Interviewer: The binder covers a mostly helical surface near the N-terminus of the target, a terminase from Pseudomonadota.

The target sequence is: MKKKPWQQLDKYYTDLIGDEFLMKARYFRKVQVETPEQFDSIAKHCEVERRTAYYWAEIGRAFGDLEVDEKRLSRIGWTKAQIIAKHINQDSCEELLTIAENSSAHDLALLVRGEKPVKGTRVITLYLKARQYKIFSQVILAHGGSKSGNGLVNKEAALTAALSKLPSAQLPPQ

The starting minibinder, 69 residues long, is: MKEYELYILLKLAGLSSSVAFVFLMAYSRMPEEDRPEFLEFLRKKTKGMSPKEADRYILKMAMLIFIEI

The predicted pose of the binder on its target:
Amino acid sequence: MKKKPWQQLDKYYTDLIGDEFLMKARYFRKVQVETPEQFDSIAKHCEVERRTAYYWAEIGRAFGDLEVDEKRLSRIGWTKAQIIAKHINQDSCEELLTIAENSSAHDLALLVRGEKPVKGTRVITLYLKARQYKIFSQVILAHGGSKSGNGLVNKEAALTAALSKLPSAQLPPQ
Amino acid sequence: MKEYELYILLKLAGLSSSVAFVFLMAYSRMPEEDRPEFLEFLRKKTKGMSPKEADRYILKMAMLIFIEI
């Protein structure tokens, strides 16, 4: 005798601990496919931003037909799943999931866009006050840098050029 | 029972608009002969729950049913 769907799903609900994004991804994808005219209304009623609902639906699309261990998807989380969703298929699935498991979300996004971290470089991060940034900008612009939008281009070469002129670059023995 | 009447009854019972809407979508796709039994199952399952707990349980169950049907 077959059990009713809700009897089986009640047990599944009890076992589905801590991974609601996969359920939501499947749900919004099915809405997108079967009742697309209701997608925006459902997202609004669920108090989910439209963009987030589309990201979940994209995850549901990308992973819905792939033979992927759901525990792996749970471990990387929906942010990384969303990043690889438009690039993943059965052929690339194992490679992309392995990269996602071993990369930060930031590095994963760069790699997927073809913007790999440059080998042999080191990163510094500076939080400059307005006066400090003004001085920094002036030096960069004076040594071959340029503005692009609200940022600076070629600042690494410009910074190196400026710093190389300082006496400390030729420190005498003490 | 008509879908509009059920929606109104769910709202009057204190379910959030989001839960009522999602539930109605799953309920309307369910075979009509199963609907009374499903409603009785939910009533029994949520009997000891706070309104917030019942709202969350019914929302998840409605999404899961919609996925499976």

What does that surface offer?

Designer: The target exposes hydrophobic side chains, including Trp6, Leu9, Tyr13, Met23, Tyr27 and Ile42, among charged ones such as Lys4, Asp10, Glu20 and Lys30. The binder meets them with its second, third and fourth helices. All the structures and outcomes we discuss are computed, and none is measured.

Interviewer: Take the binder replacements Met25His, Tyr57His and Phe66Leu together.

Designer: They bring a large predicted loss. Originally Met25 lies against target Ile42, Tyr57 hydrogen-bonds to target Asp10, and Phe66 covers target Tyr27, Lys30 and Val31. The variant has no reliable placement, so its contacts cannot be read. The start remains the working design.

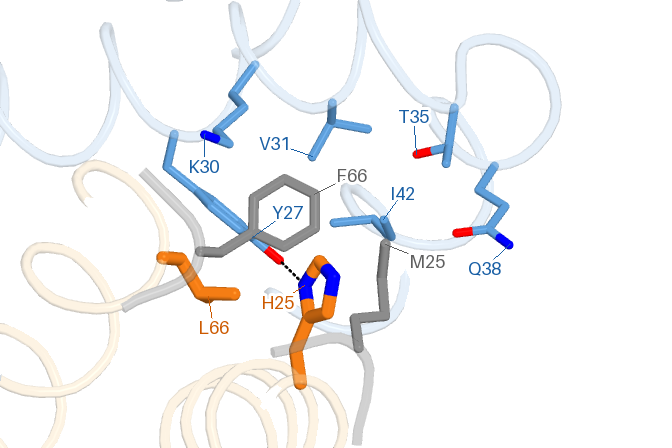
Phe66Leu and Met25His near target Tyr27, Val31 and Ile42, with old side chains gray, new ones orange and target residues blue. Only one of the repeated predictions is pictured each time, with dashes for its possible hydrogen bonds; a bond that most other predictions lack is treated as absent in the text.

Interviewer: What about Leu15Ile, Lys60Ala and Ile69Gln?

Designer: The modelled interface improves, and all three carry forward. Ala60 keeps the lysine's contacts with target Tyr13 and Met23 but gives up its salt bridge to target Glu20. A small side chain may fit better here, though it is not tested alone. Position 15 stays off the target, and position 69 only grazes it.

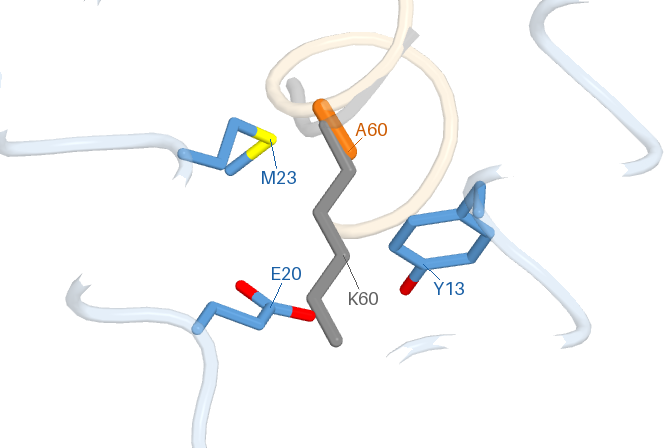
Lys60Ala with target Tyr13, Glu20 and Met23.

Interviewer: And Ser18Asn by itself?

Designer: That is a predicted gain, and it joins the working design. Serine hydrogen-bonds to the backbone of target His45. Asparagine still rests against that histidine but bonds to target Glu47 instead, its longer amide presumably reaching a better partner.

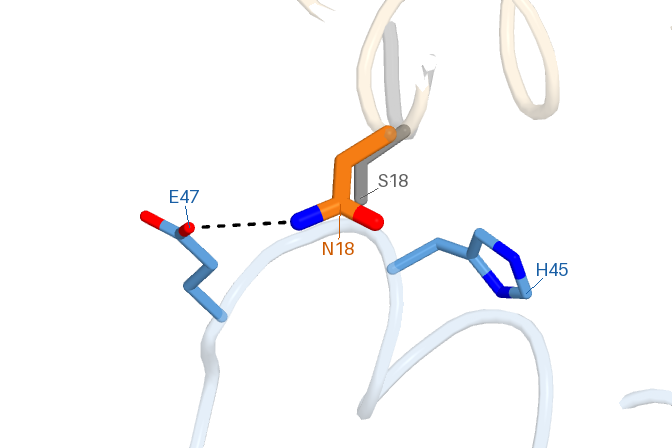
Ser18Asn with target His45 and Glu47.

Interviewer: How do Arg29Gln, Glu37Gln and Tyr57His fare?

Designer: The modelled interface deteriorates sharply. The neutral glutamines give up two salt bridges, from Arg29 to target Glu34 and from Glu37 to target Lys4. His57 hydrogen-bonds to target Tyr13 instead of Asp10. Any of these losses could contribute.

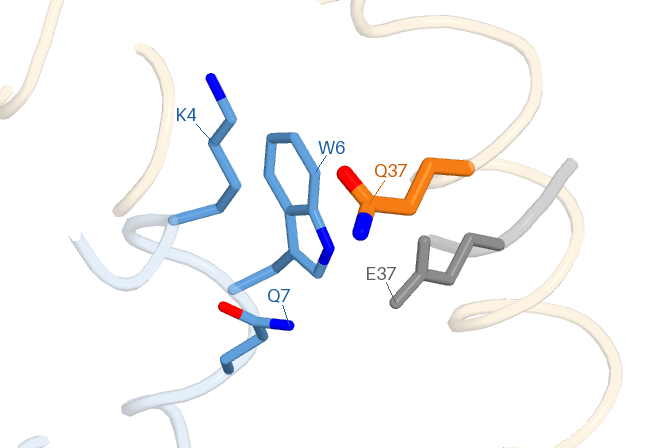
Glu37Gln with target Lys4, Trp6 and Gln7.

Interviewer: Suppose the fourth helix takes Leu59Met, Ala60Phe and Met63Leu.

Designer: The predicted loss is large, with no dependable binding arrangement. In the working design, Ala60 sits against target Tyr13 and Met23, while Met63 touches target Met23, Lys24, Tyr27 and Cys46. A ring at 60 might crowd that space, but this is conjecture.

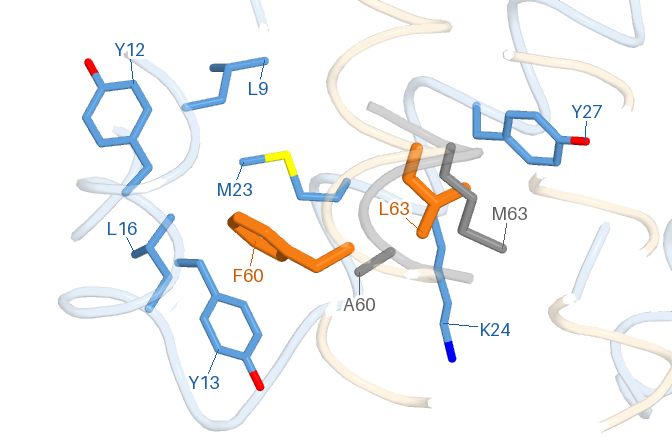
Ala60Phe and Met63Leu near target Tyr13, Met23 and Tyr27.

Interviewer: What happens with Glu37Asp, Phe41Met and Gln69Lys?

Designer: The modelled interface deteriorates. Asp37 keeps the salt bridge to target Lys4, Met41 still touches target Trp6 and Asp10, and Lys69 is marginal. However, binder Met61 and Ile65 lose contact with Trp6, suggesting a looser fit around its ring.

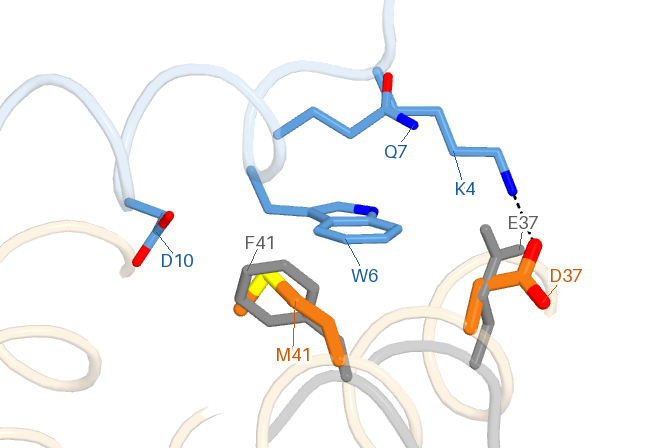
Phe41Met and Glu37Asp with target Lys4, Trp6 and Asp10.

Interviewer: And Phe41Asn alone?

Designer: It gives a predicted loss. Phenylalanine spans target Trp6 and Asp10, whereas asparagine reaches only Trp6, and binder Glu37 slips off that tryptophan. A small polar amide is probably a poor substitute for a broad aromatic face.

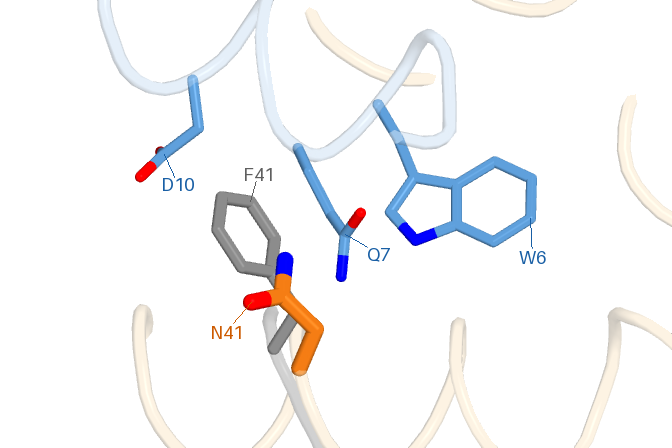
Phe41Asn with target Trp6, Gln7 and Asp10.

Interviewer: Where do Asp34Glu, Arg56Tyr and Ile67Phe lead?

Designer: To a large predicted loss, with the binder docked differently. Tyr56 trades the arginine's salt bridge to target Glu20 for contacts with target Tyr13, Leu16, Ile17 and Met23. Meanwhile position 34 leaves target Lys4 and Trp6, and position 67 leaves target Met23, Arg26, Tyr27 and Lys30. The new hydrophobic contacts apparently do not compensate.

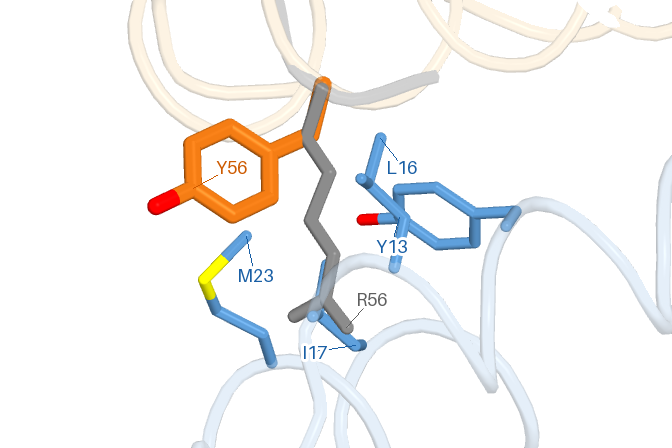
Arg56Tyr with target Tyr13, Leu16, Ile17 and Met23, the old binder laid onto the new pose.

Interviewer: What does Arg56Leu do on its own?

Designer: The modelled interface deteriorates greatly. Leucine cannot pair with target Glu20 and finds no stable contact, while binder Ile65 loses target Leu9. With only one replacement, this is good reason to infer that the arginine's charge and reach matter.

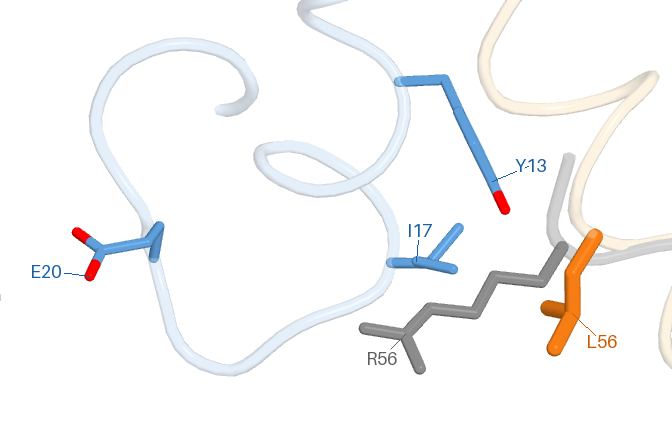
Arg56Leu with target Tyr13, Ile17 and Glu20.

Interviewer: Consider Asp34Thr, Leu64Ile and Phe66Gln.

Designer: Together they produce a large predicted loss. Thr34 keeps target Trp6 but cannot form a salt bridge with target Lys4, and Ile64 loses target Tyr12. Gln66 retains only target Tyr27, giving up Lys30 and Val31. Binder Arg56 also loses its salt bridge, so the cause may be distributed.

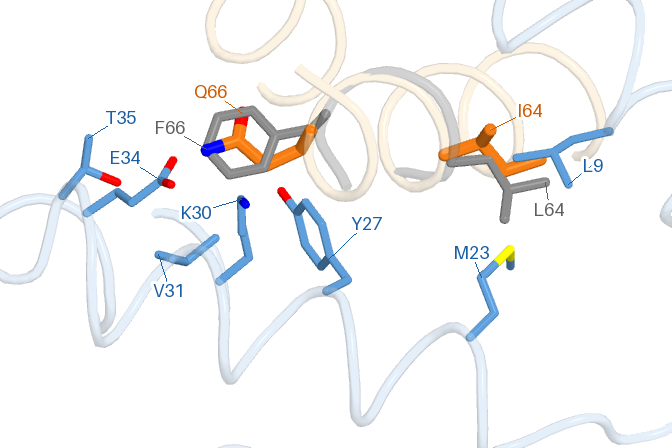
Leu64Ile and Phe66Gln with target Leu9, Met23, Tyr27, Lys30 and Val31.

Interviewer: How about Met25Gln, Lys44Glu and Phe66Tyr?

Designer: The modelled interface improves, making this the working design. Gln25 exchanges contact with target Ile42 for a hydrogen bond to target Gln38. Tyr66 keeps its ring against target Tyr27, Lys30 and Val31, and hydrogen-bonds to target Thr35, though the backbone bond to Lys30 goes. Position 44 stays clear of the target. The credit cannot be divided from this variant.

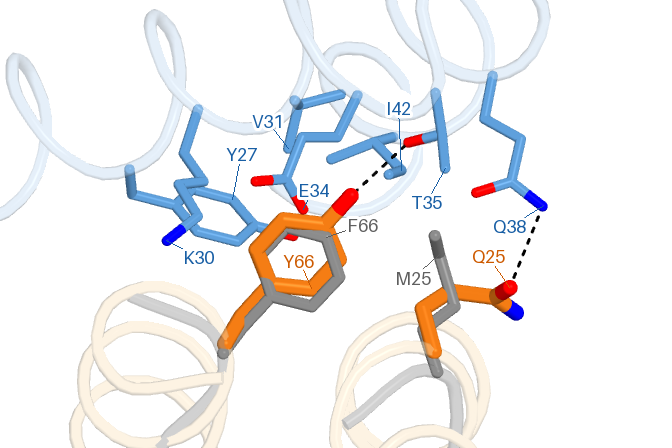
Phe66Tyr and Met25Gln with target Tyr27, Thr35, Gln38 and Ile42.

Interviewer: What follows from Phe21Leu, Glu37Gln and Tyr57Ser?

Designer: A large predicted loss. Phe21 covers target Ser41, Ile42 and His45, but the smaller leucine reaches only His45. Gln37 cannot form the salt bridge to target Lys4, and Ser57 bonds to target Tyr13 instead of Asp10. Binder Arg56 also releases target Glu20.

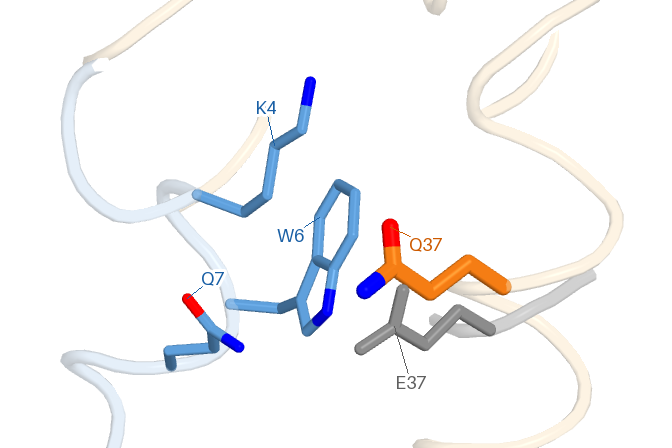
Glu37Gln with target Lys4, Trp6 and Gln7.

Interviewer: And Glu37Ala, Tyr57Leu and Ile67Leu?

Designer: Here the modelled interface deteriorates. Ala37 loses target Lys4 and only brushes Trp6. Leu57 touches target Leu9 and Tyr13 but has no hydroxyl to offer Asp10. Leu67 preserves the isoleucine's contacts, so the other two replacements are likelier causes.

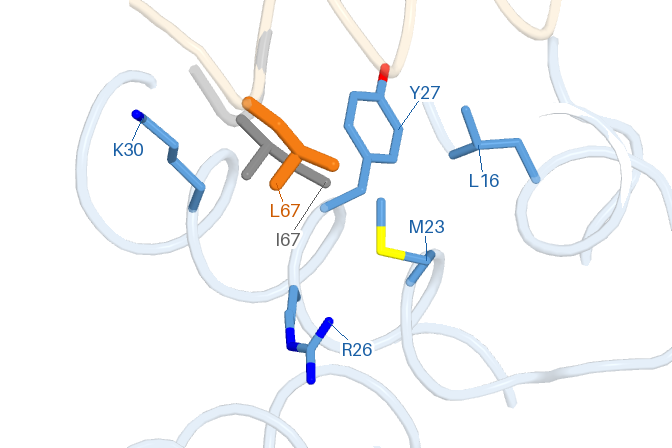
Ile67Leu with target Arg26, Tyr27 and Lys30.

Interviewer: What of Phe21Leu with Glu37Lys and Phe38Met?

Designer: The result is a predicted loss. Leu21 again gives up target Ser41 and Ile42. Lys37 puts a positive charge where glutamate pairs with target Lys4, and that bridge disappears. Met38 still touches target Trp6, but binder Asn18 loses its bond to target Glu47.

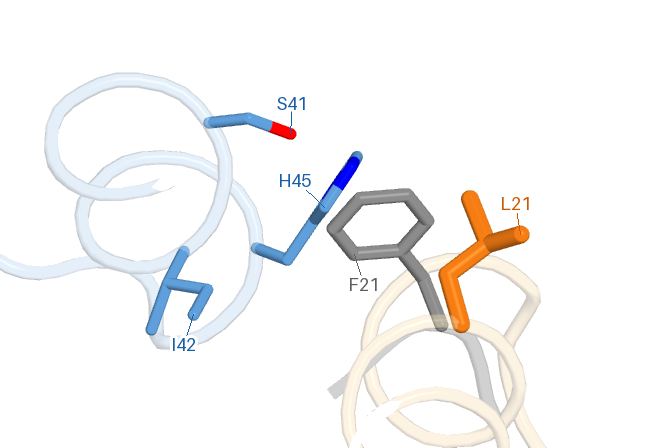
Phe21Leu with target Ser41, Ile42 and His45.

Interviewer: How does the single replacement Leu64Tyr turn out?

Designer: The modelled interface deteriorates. Tyrosine keeps target Leu9 and Met23 but swaps Tyr12 for Pro5. Elsewhere, binder Glu37 loses target Lys4 and binder Phe41 loses target Asp10. The bulkier ring may nudge the neighbouring helix out of position.

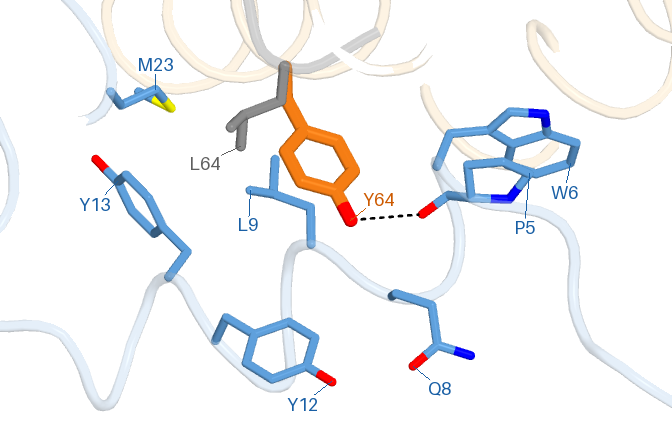
Leu64Tyr with target Pro5, Leu9, Tyr12 and Met23.

Interviewer: Take Lys45Arg, Tyr66Phe and Glu68Phe.

Designer: The prediction is essentially unchanged, so the working design stays. Arg45 preserves the salt bridge to target Asp10, and Phe68 touches target Leu9 as glutamate does. Phe66 keeps the ring contacts without the bond to target Thr35, which suggests the hydroxyl is dispensable.

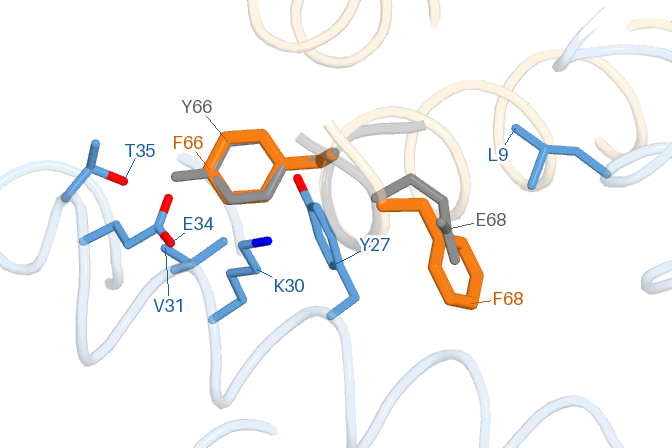
Tyr66Phe and Glu68Phe with target Leu9, Tyr27, Val31 and Thr35.

Interviewer: And Tyr66Phe with Ser28Lys and Glu68Ala?

Designer: The modelled interface holds about level, and these are not adopted. Position 28 has no lasting target contact either way, and Ala68 only skims target Leu9. Phe66 again covers target Tyr27, Lys30 and Val31. The ring seems to be what counts at 66, while 68 appears tolerant.

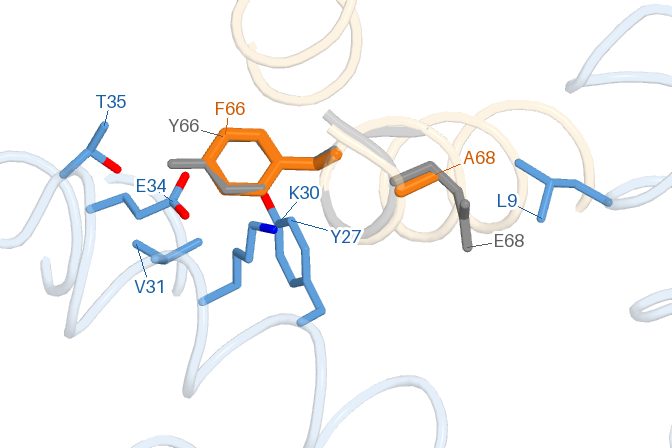
Tyr66Phe and Glu68Ala with target Leu9, Tyr27, Val31 and Thr35.

Interviewer: What about Tyr57His, Tyr66Val and Ile67Gln?

Designer: They cause a large predicted loss, and the binder has no trustworthy placement. The variant removes the hydroxyl that meets target Asp10, the ring over target Val31, and a hydrophobic side chain against target Arg26 and Tyr27. Their separate costs are unknown.

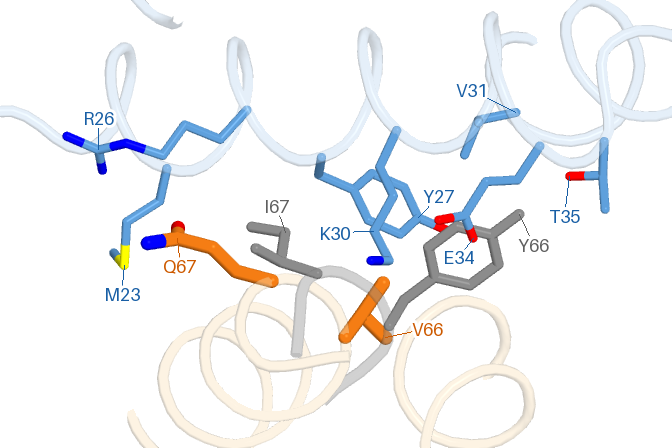
Tyr66Val and Ile67Gln near target Arg26, Tyr27, Lys30 and Val31.

Interviewer: Which design comes out best overall?

Designer: The one carrying Leu15Ile, Ser18Asn, Met25Gln, Lys44Glu, Lys60Ala, Phe66Tyr and Ile69Gln. It shows a large predicted gain over the start, with a confidently modelled interface.

Its sequence is: MKEYELYILLKLAGISSNVAFVFLQAYSRMPEEDRPEFLEFLREKTKGMSPKEADRYILAMAMLIYIEQ

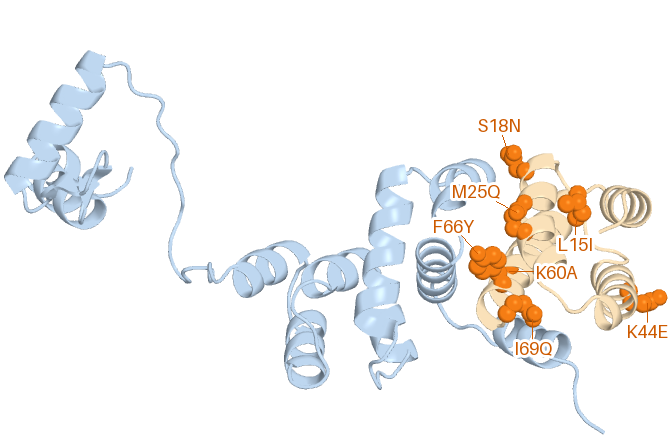
The whole final complex, with the target pale blue, the binder pale orange and side chains that differ from the start as orange spheres.

Interviewer: So what does this target want from a binder?

Designer: The predictions favor a hydrophobic centre bordered by matched charges and hydrogen bonds. Single replacements give the clearest evidence, supporting binder Arg56 opposite target Glu20, Asn18 reaching target Glu47, aromatic Phe41 against target Trp6, and Leu64 among target Leu9, Tyr12 and Met23.

Combined replacements suggest keeping acids at binder positions 34 and 37 for target Lys4, a base at 45 and tyrosine at 57 for target Asp10, and phenylalanine at 21 over target Ile42. They also favor a small residue at 60, an aromatic ring at 66 and an aliphatic side chain at 67, with glutamine at 25 a plausible partner for target Gln38. Positions 28 and 68 look more forgiving. The changes to avoid are removing the charge at 37 or 56, adding bulk at 60 or 64, and giving up the rings at 21, 41, 57 or 66.